Side-chain swaps in a minibinder against bacterial Mini-ribonuclease 3

The starting design is a 70-residue minibinder that lays its first two helices, with a smaller contribution from the third, against a helical surface of bacterial Mini-ribonuclease 3. All structures and effects on binding described here are computed estimates, not measurements.

Target sequence: MEEMNLRNYAYIGDAVWELFIRQKTTKLTDNAKNLHKITTDKVKASFQAELFHNLEEYLKDEEKEITRRARNLSIPVGRRQIQAEYRQATAFEALIGWLYFYDKQRLQYILDILEKFLIF

Starting design: DREIDILLAKAARDKLRDVFRDEPGLSLEEARRLAASFEEIAERGSPLFRELVEEIVAEYLREVAERLAQ

Computed backbone of the complex, before any changes:
């Protein structure tokens, strides 16, 4: 129900984040191998979890609630050994995906903050 | 942006294909719930994104139904 929507916002947010990263990495190099490595490093769950931690102080109350709900989603069996990291990454992606549809100007503000933590 | 809508719709299709592959026992009812969630989200998107999602969901549900008929 609402839980299923949060999962799908996270799926979409994963794609939104990767697009944002790829737009930046193509400005850095034309080499496909370098592009793939740099992009992979910035879209993986461990990095998203780190970014979410740095983003928490900037979140509005509604965004805190959405990300709290996304952190509490049930986890597939294969992901339980890295549970904390997976939950934080899912919350990050759900926020990005939700903002893409609800408030693109707010999304841009959030992306501008996150850009300060991107080191290529 | 039209190009972004196409890329996001492709991501949704890829996710549904992953579910189809990874859950061979998925029922039509379960597939319809996942499809309905994507359609609900797409209602807040552009007309192009909504149209693409409707096509992707229809393809997904047809593939699930065909597998179950085997």

On binder helix 1, Ile4 rests against the target's Leu19 and Tyr100, Leu8 against Ala15, Val16 and Tyr100, and Lys15 against Tyr11. On helix 2, Leu34 and Ser37 meet target Met4, Phe38 covers Asn8 and Ile12, Ile41 lies against Asn8, Tyr9 and Phe101, and Arg44 reaches Phe101 and Tyr102. The binder's Ser37, Glu40 and Arg44 supply hydrogen bonds, and helix 3 brings Phe49 to target Phe101. Each variant is compared with the parent sequence, meaning the best design up to that point.

1. Predicted binding after E40Q is about the same. On binder helix 2, both glutamate and glutamine hydrogen-bond to target Asn5, suggesting that the negative charge is dispensable beside this neutral amide. The parent sequence is retained.

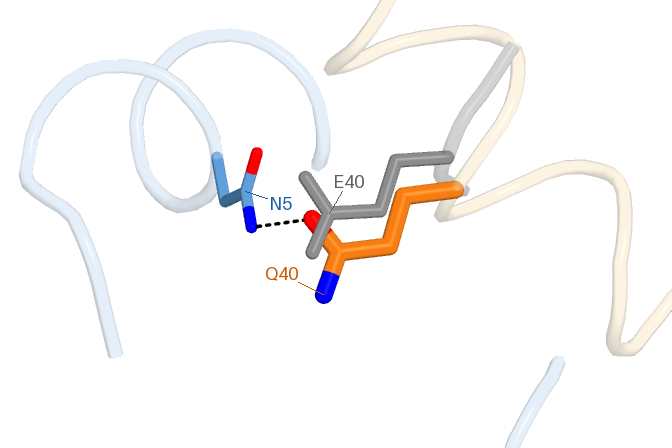
E40Q beside target Asn5, with the old side chain in gray, the new one in orange and target residues in blue. Only one of the repeated predictions is pictured each time, with dashes for its possible hydrogen bonds; some don't hold up in repeat predictions, and the text doesn't count them.

2. The variant carrying F49L is predicted to underperform the parent sequence by a wide margin. Phe49 on helix 3 lies against target Phe101, whereas the leucine variant cannot be placed reliably on the target. Leucine is also hydrophobic, so the size or flat face of the ring probably matters. Phe49 stays.

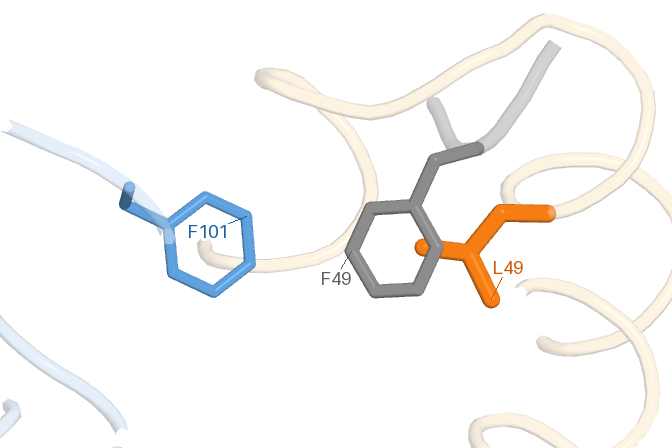
F49L with target Phe101.

3. For K15Y, the computed change in binding is a decrease. Lys15 on helix 1 runs alongside target Tyr11, and with tyrosine the binding arrangement becomes uncertain. A rigid, neutral ring may be a poor substitute for a flexible, positively charged chain beside this aromatic residue. The swap is discarded.

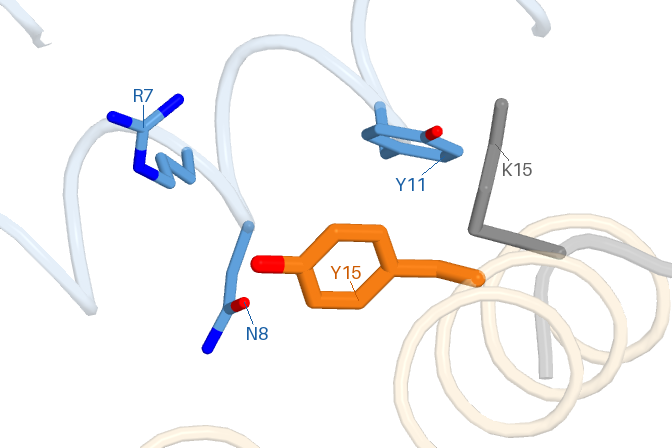
K15Y with target Arg7, Asn8 and Tyr11.

4. The binder bearing I4L performs worse than the parent sequence in the predictions. Ile4, near the start of helix 1, contacts target Leu19 and Tyr100, but no dependable complex emerges with leucine. Because the two side chains are isomers, the preference likely concerns shape. Ile4 is kept.

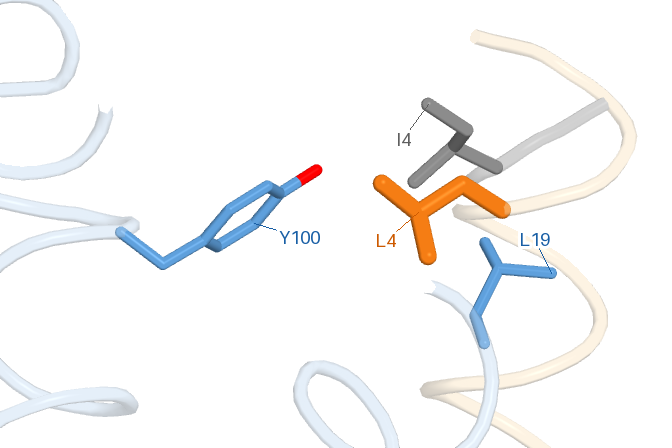
I4L with target Leu19 and Tyr100.

5. The modelled effect of L7V on target engagement is an improvement. Leu7 on helix 1 only grazes target Leu19, and valine makes no persistent contact, so the contacts do not explain the gain. L7V enters the parent sequence.

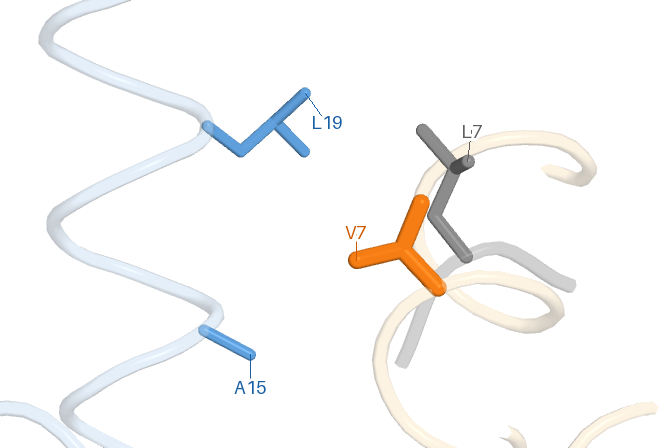
L7V with target Ala15 and Leu19.

6. Binding after I41R is expected to be far weaker. Ile41 on helix 2 sits among target Asn8, Tyr9 and Phe101, and the arginine variant finds no convincing placement. This largely aromatic site plausibly suits a compact hydrophobic group and offers little to offset burying a long, charged one. Ile41 remains.

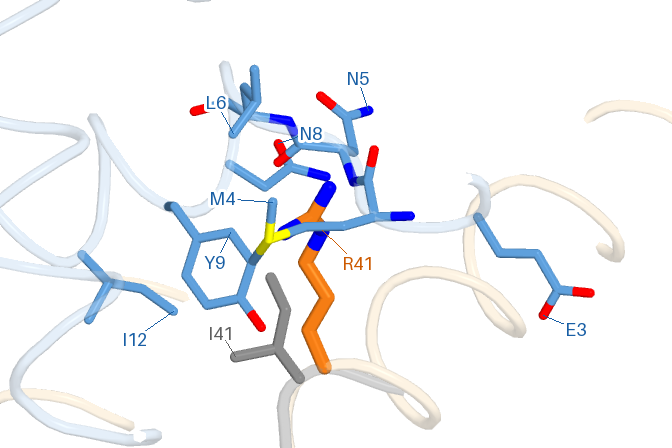
I41R laid onto the earlier design's pose, with target residues including Asn5, Asn8, Tyr9 and Ile12.

7. The variant carrying E40F falls short of the parent sequence in predicted binding. Glu40 has no lasting target contact in the current parent, and phenylalanine merely brushes target Asn5. Binder Ser37 gains hydrogen bonds to the backbone of target Met4 and Asn5, and binder Ile41 reaches Asn5, but binder Ile4 loses target Tyr100. Added contacts thus need not mean a better design, and the swap is dropped.

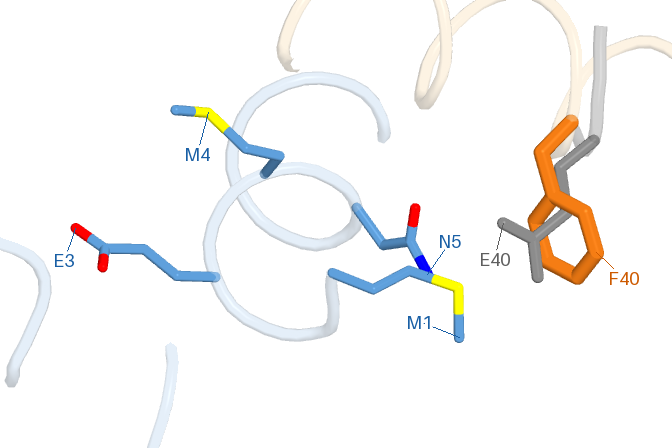
E40F with target Met1, Glu3, Met4 and Asn5.

8. For F38W, the computed change in binding is an increase. Tryptophan preserves this helix 2 position's packing against target Asn8 and Ile12 and adds a hydrogen bond to Asn8. The indole NH, a donor that phenylalanine lacks, may account for the gain. Contacts along helix 1 also shift: Val7 meets target Ala15, and Ala11 and Asp14 meet target Tyr11, while Leu8 leaves target Ala15 and Val16. F38W is carried forward with L7V.

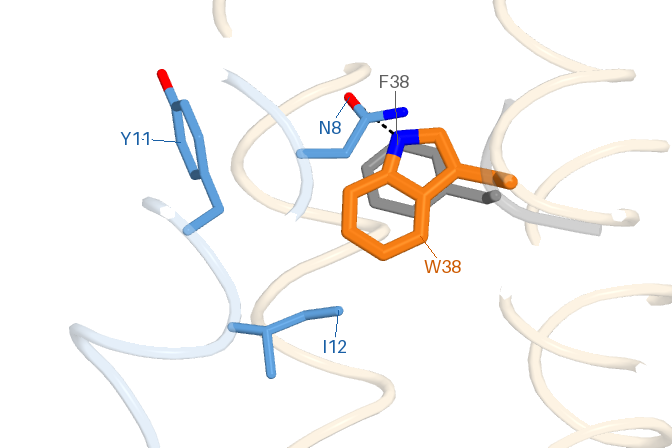
F38W with target Asn8, Tyr11 and Ile12.

9. The binder bearing K15P is predicted to fare far worse than the parent sequence. Lys15 now hydrogen-bonds to target Asn8 as well as touching Tyr11, whereas the proline variant has no well-defined position on the target. Proline cannot supply that side-chain bond and, lacking a backbone NH, probably distorts helix 1. It is not adopted.

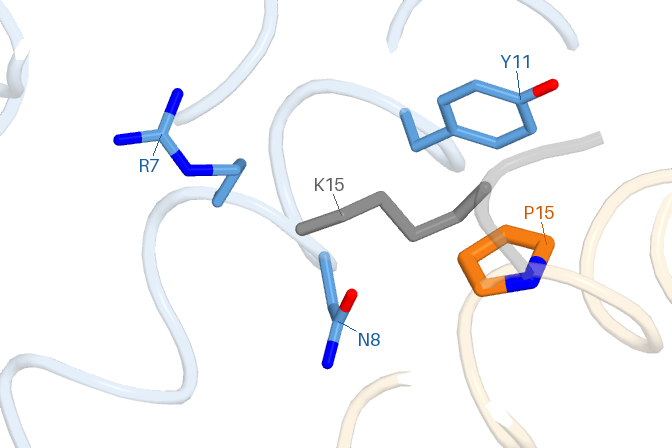
K15P with target Arg7, Asn8 and Tyr11.

10. The modelled effect of I4F on target engagement is a large reduction. Phenylalanine keeps the contacts with target Leu19 and Tyr100 and adds Val16, while target Ile12 exchanges binder Ile41 for Leu8 as a partner. These contacts do not account for the loss. Together with I4L, the result suggests a preference for isoleucine's compact, β-branched shape, and Ile4 stays.

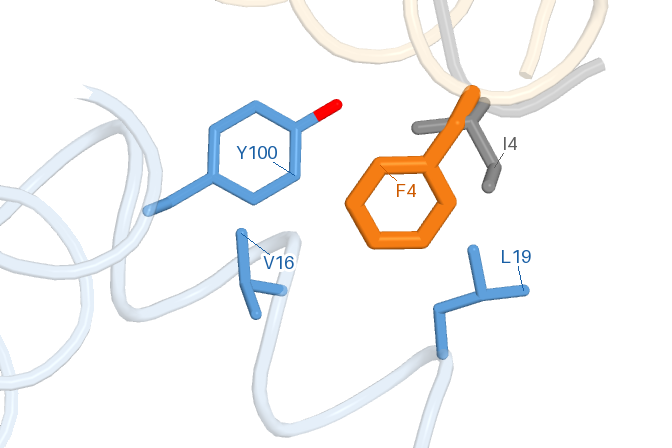
I4F with target Val16, Leu19 and Tyr100.

11. Predicted binding after F20R is essentially unchanged. Neither residue at this helix 1 position touches the target consistently, which may explain why such different chemistry is tolerated. Elsewhere, binder Ile4 loses target Tyr100, and binder Leu8 replaces Ile41 against target Ile12. The parent sequence stands.

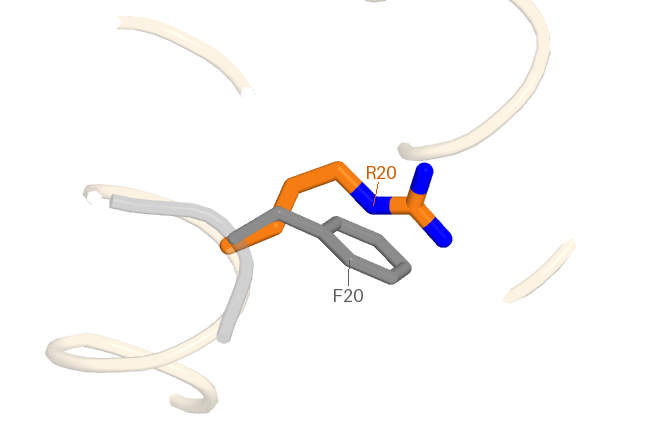
F20R, with no target residue close enough to be drawn.

12. The variant carrying D18Y is expected to bind far less well than the parent sequence. Asp18 on helix 1 both rests against target Tyr11 and hydrogen-bonds to it, whereas tyrosine holds no stable contact. Binder Asp14 also loses Tyr11, binder Val7 loses target Ala15, and target Ile12 again passes from binder Ile41 to Leu8. A short hydrogen-bond acceptor appears to suit this site better than a bulky ring, and Asp18 is retained.

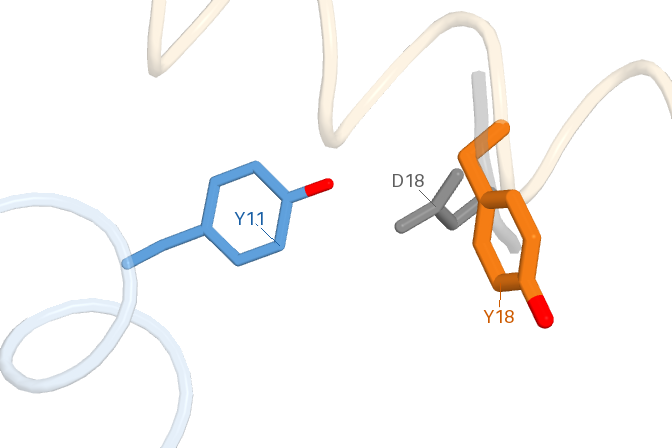
D18Y with target Tyr11.

13. For D14M, the computed change in binding is a large decrease. Asp14, one helical turn from Asp18, lies against target Tyr11. Methionine gives up that contact, and binder Val7 separates from target Ala15. A short polar side chain may fit beside the tyrosine more readily than a long nonpolar one. The swap is set aside.

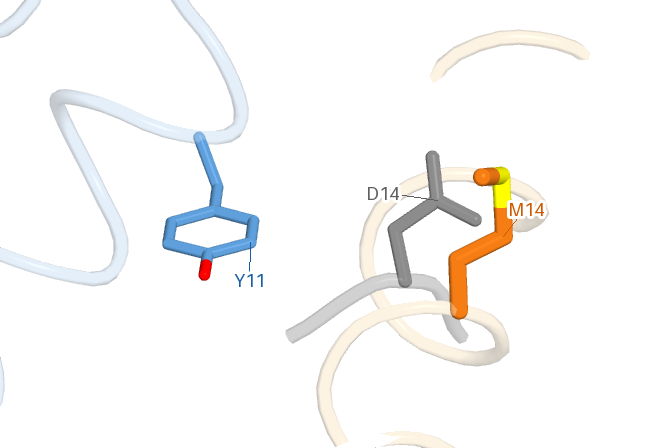
D14M with target Tyr11.

14. The binder bearing D14G ranks far below the parent sequence in predicted binding. Glycine removes the side chain that meets target Tyr11, and the complex is no longer modelled with confidence. It may also loosen the helix, but since helix-friendly methionine does badly too, loss of aspartate itself is the likelier common cause. Asp14 remains.

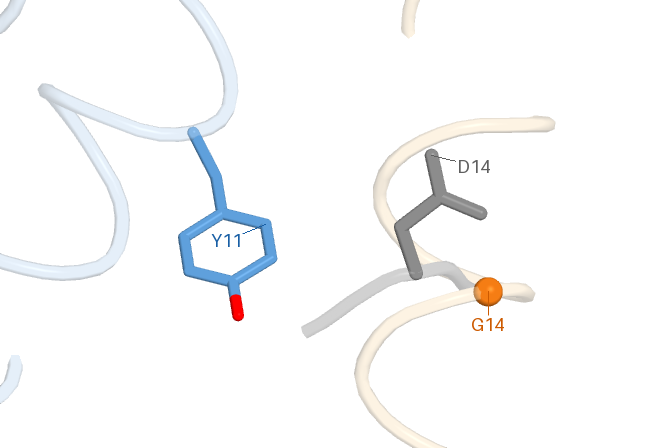
D14G with target Tyr11.

15. Modelled target engagement improves with K15R. Arginine retains lysine's hydrogen bond to target Asn8 and its contact with Tyr11, and additionally lies against target Arg7. This brings like charges together, but packing by the broad, flat guanidinium group may outweigh the repulsion. Binder Leu8 replaces Ile41 at target Ile12, a shift also seen in poorer variants and so unlikely to explain the gain. K15R joins the parent sequence.

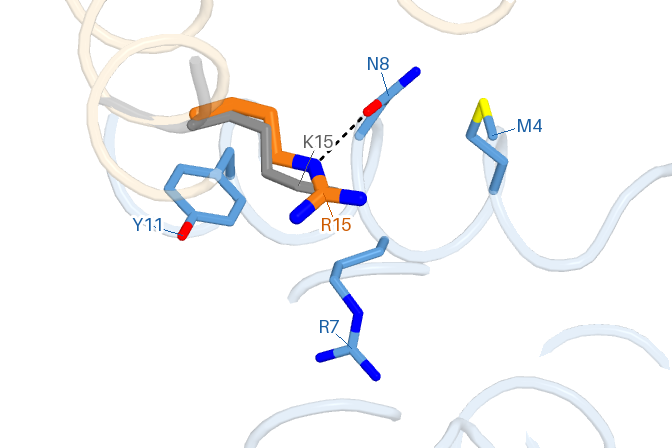
K15R with target Met4, Arg7, Asn8 and Tyr11.

16. Binding after E40R is expected to be about the same. Both side chains only skim target Asn5, while target Ile12 returns from binder Leu8 to Ile41. Tolerance of a charge reversal is consistent with a peripheral position that accepts various polar residues. Glu40 is kept.

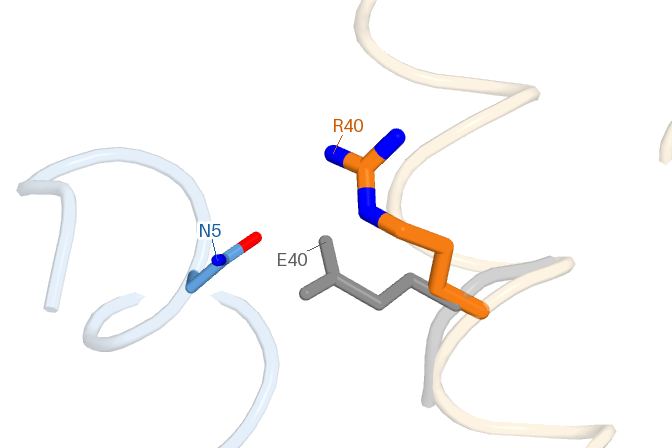
E40R with target Asn5.

17. The variant carrying W38H greatly underperforms the parent sequence in predicted binding. Trp38 hydrogen-bonds to target Asn8 and covers both Asn8 and Ile12, whereas histidine yields no trustworthy arrangement. Histidine can also donate a hydrogen bond, so the broad hydrophobic surface of tryptophan probably matters as well. Trp38 stays.

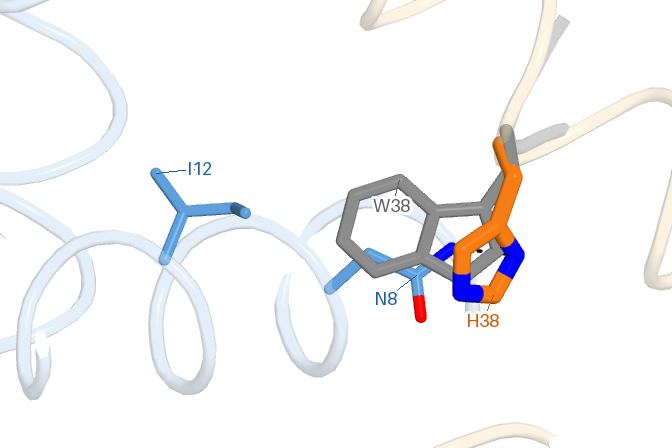
W38H with target Asn8 and Ile12.

The best design overall combines L7V, K15R and F38W. It is predicted to bind far better than the starting design, and its interface is modelled with confidence.

Final design: DREIDIVLAKAARDRLRDVFRDEPGLSLEEARRLAASWEEIAERGSPLFRELVEEIVAEYLREVAERLAQ

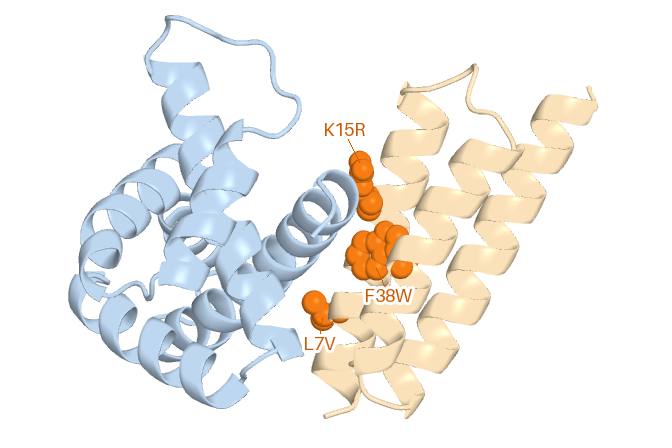
The whole final complex, with the target in pale blue, the binder in pale orange and side chains that differ from the start as orange spheres.

Against this target, the predictions favor a binder that combines packing with hydrogen bonds around target Asn8, Tyr11 and Ile12. This calls for a large aromatic donor, tryptophan, at binder position 38, a long cationic side chain, preferably arginine, at 15, and short aspartates at 14 and 18. The hydrophobic contacts appear selective for shape: binder Ile4 against target Leu19 and Tyr100, binder Ile41 against target Tyr9 and Phe101, and binder Phe49 against Phe101. Valine is preferred to leucine at position 7, near target Ala15.

Binder position 20 tolerates arginine, and position 40 accepts glutamine or arginine but fares worse with phenylalanine. The predictions also disfavor leucine or phenylalanine at 4, methionine or glycine at 14, proline or tyrosine at 15, tyrosine at 18, a small polar ring at 38, arginine at 41, and loss of the aromatic ring at 49.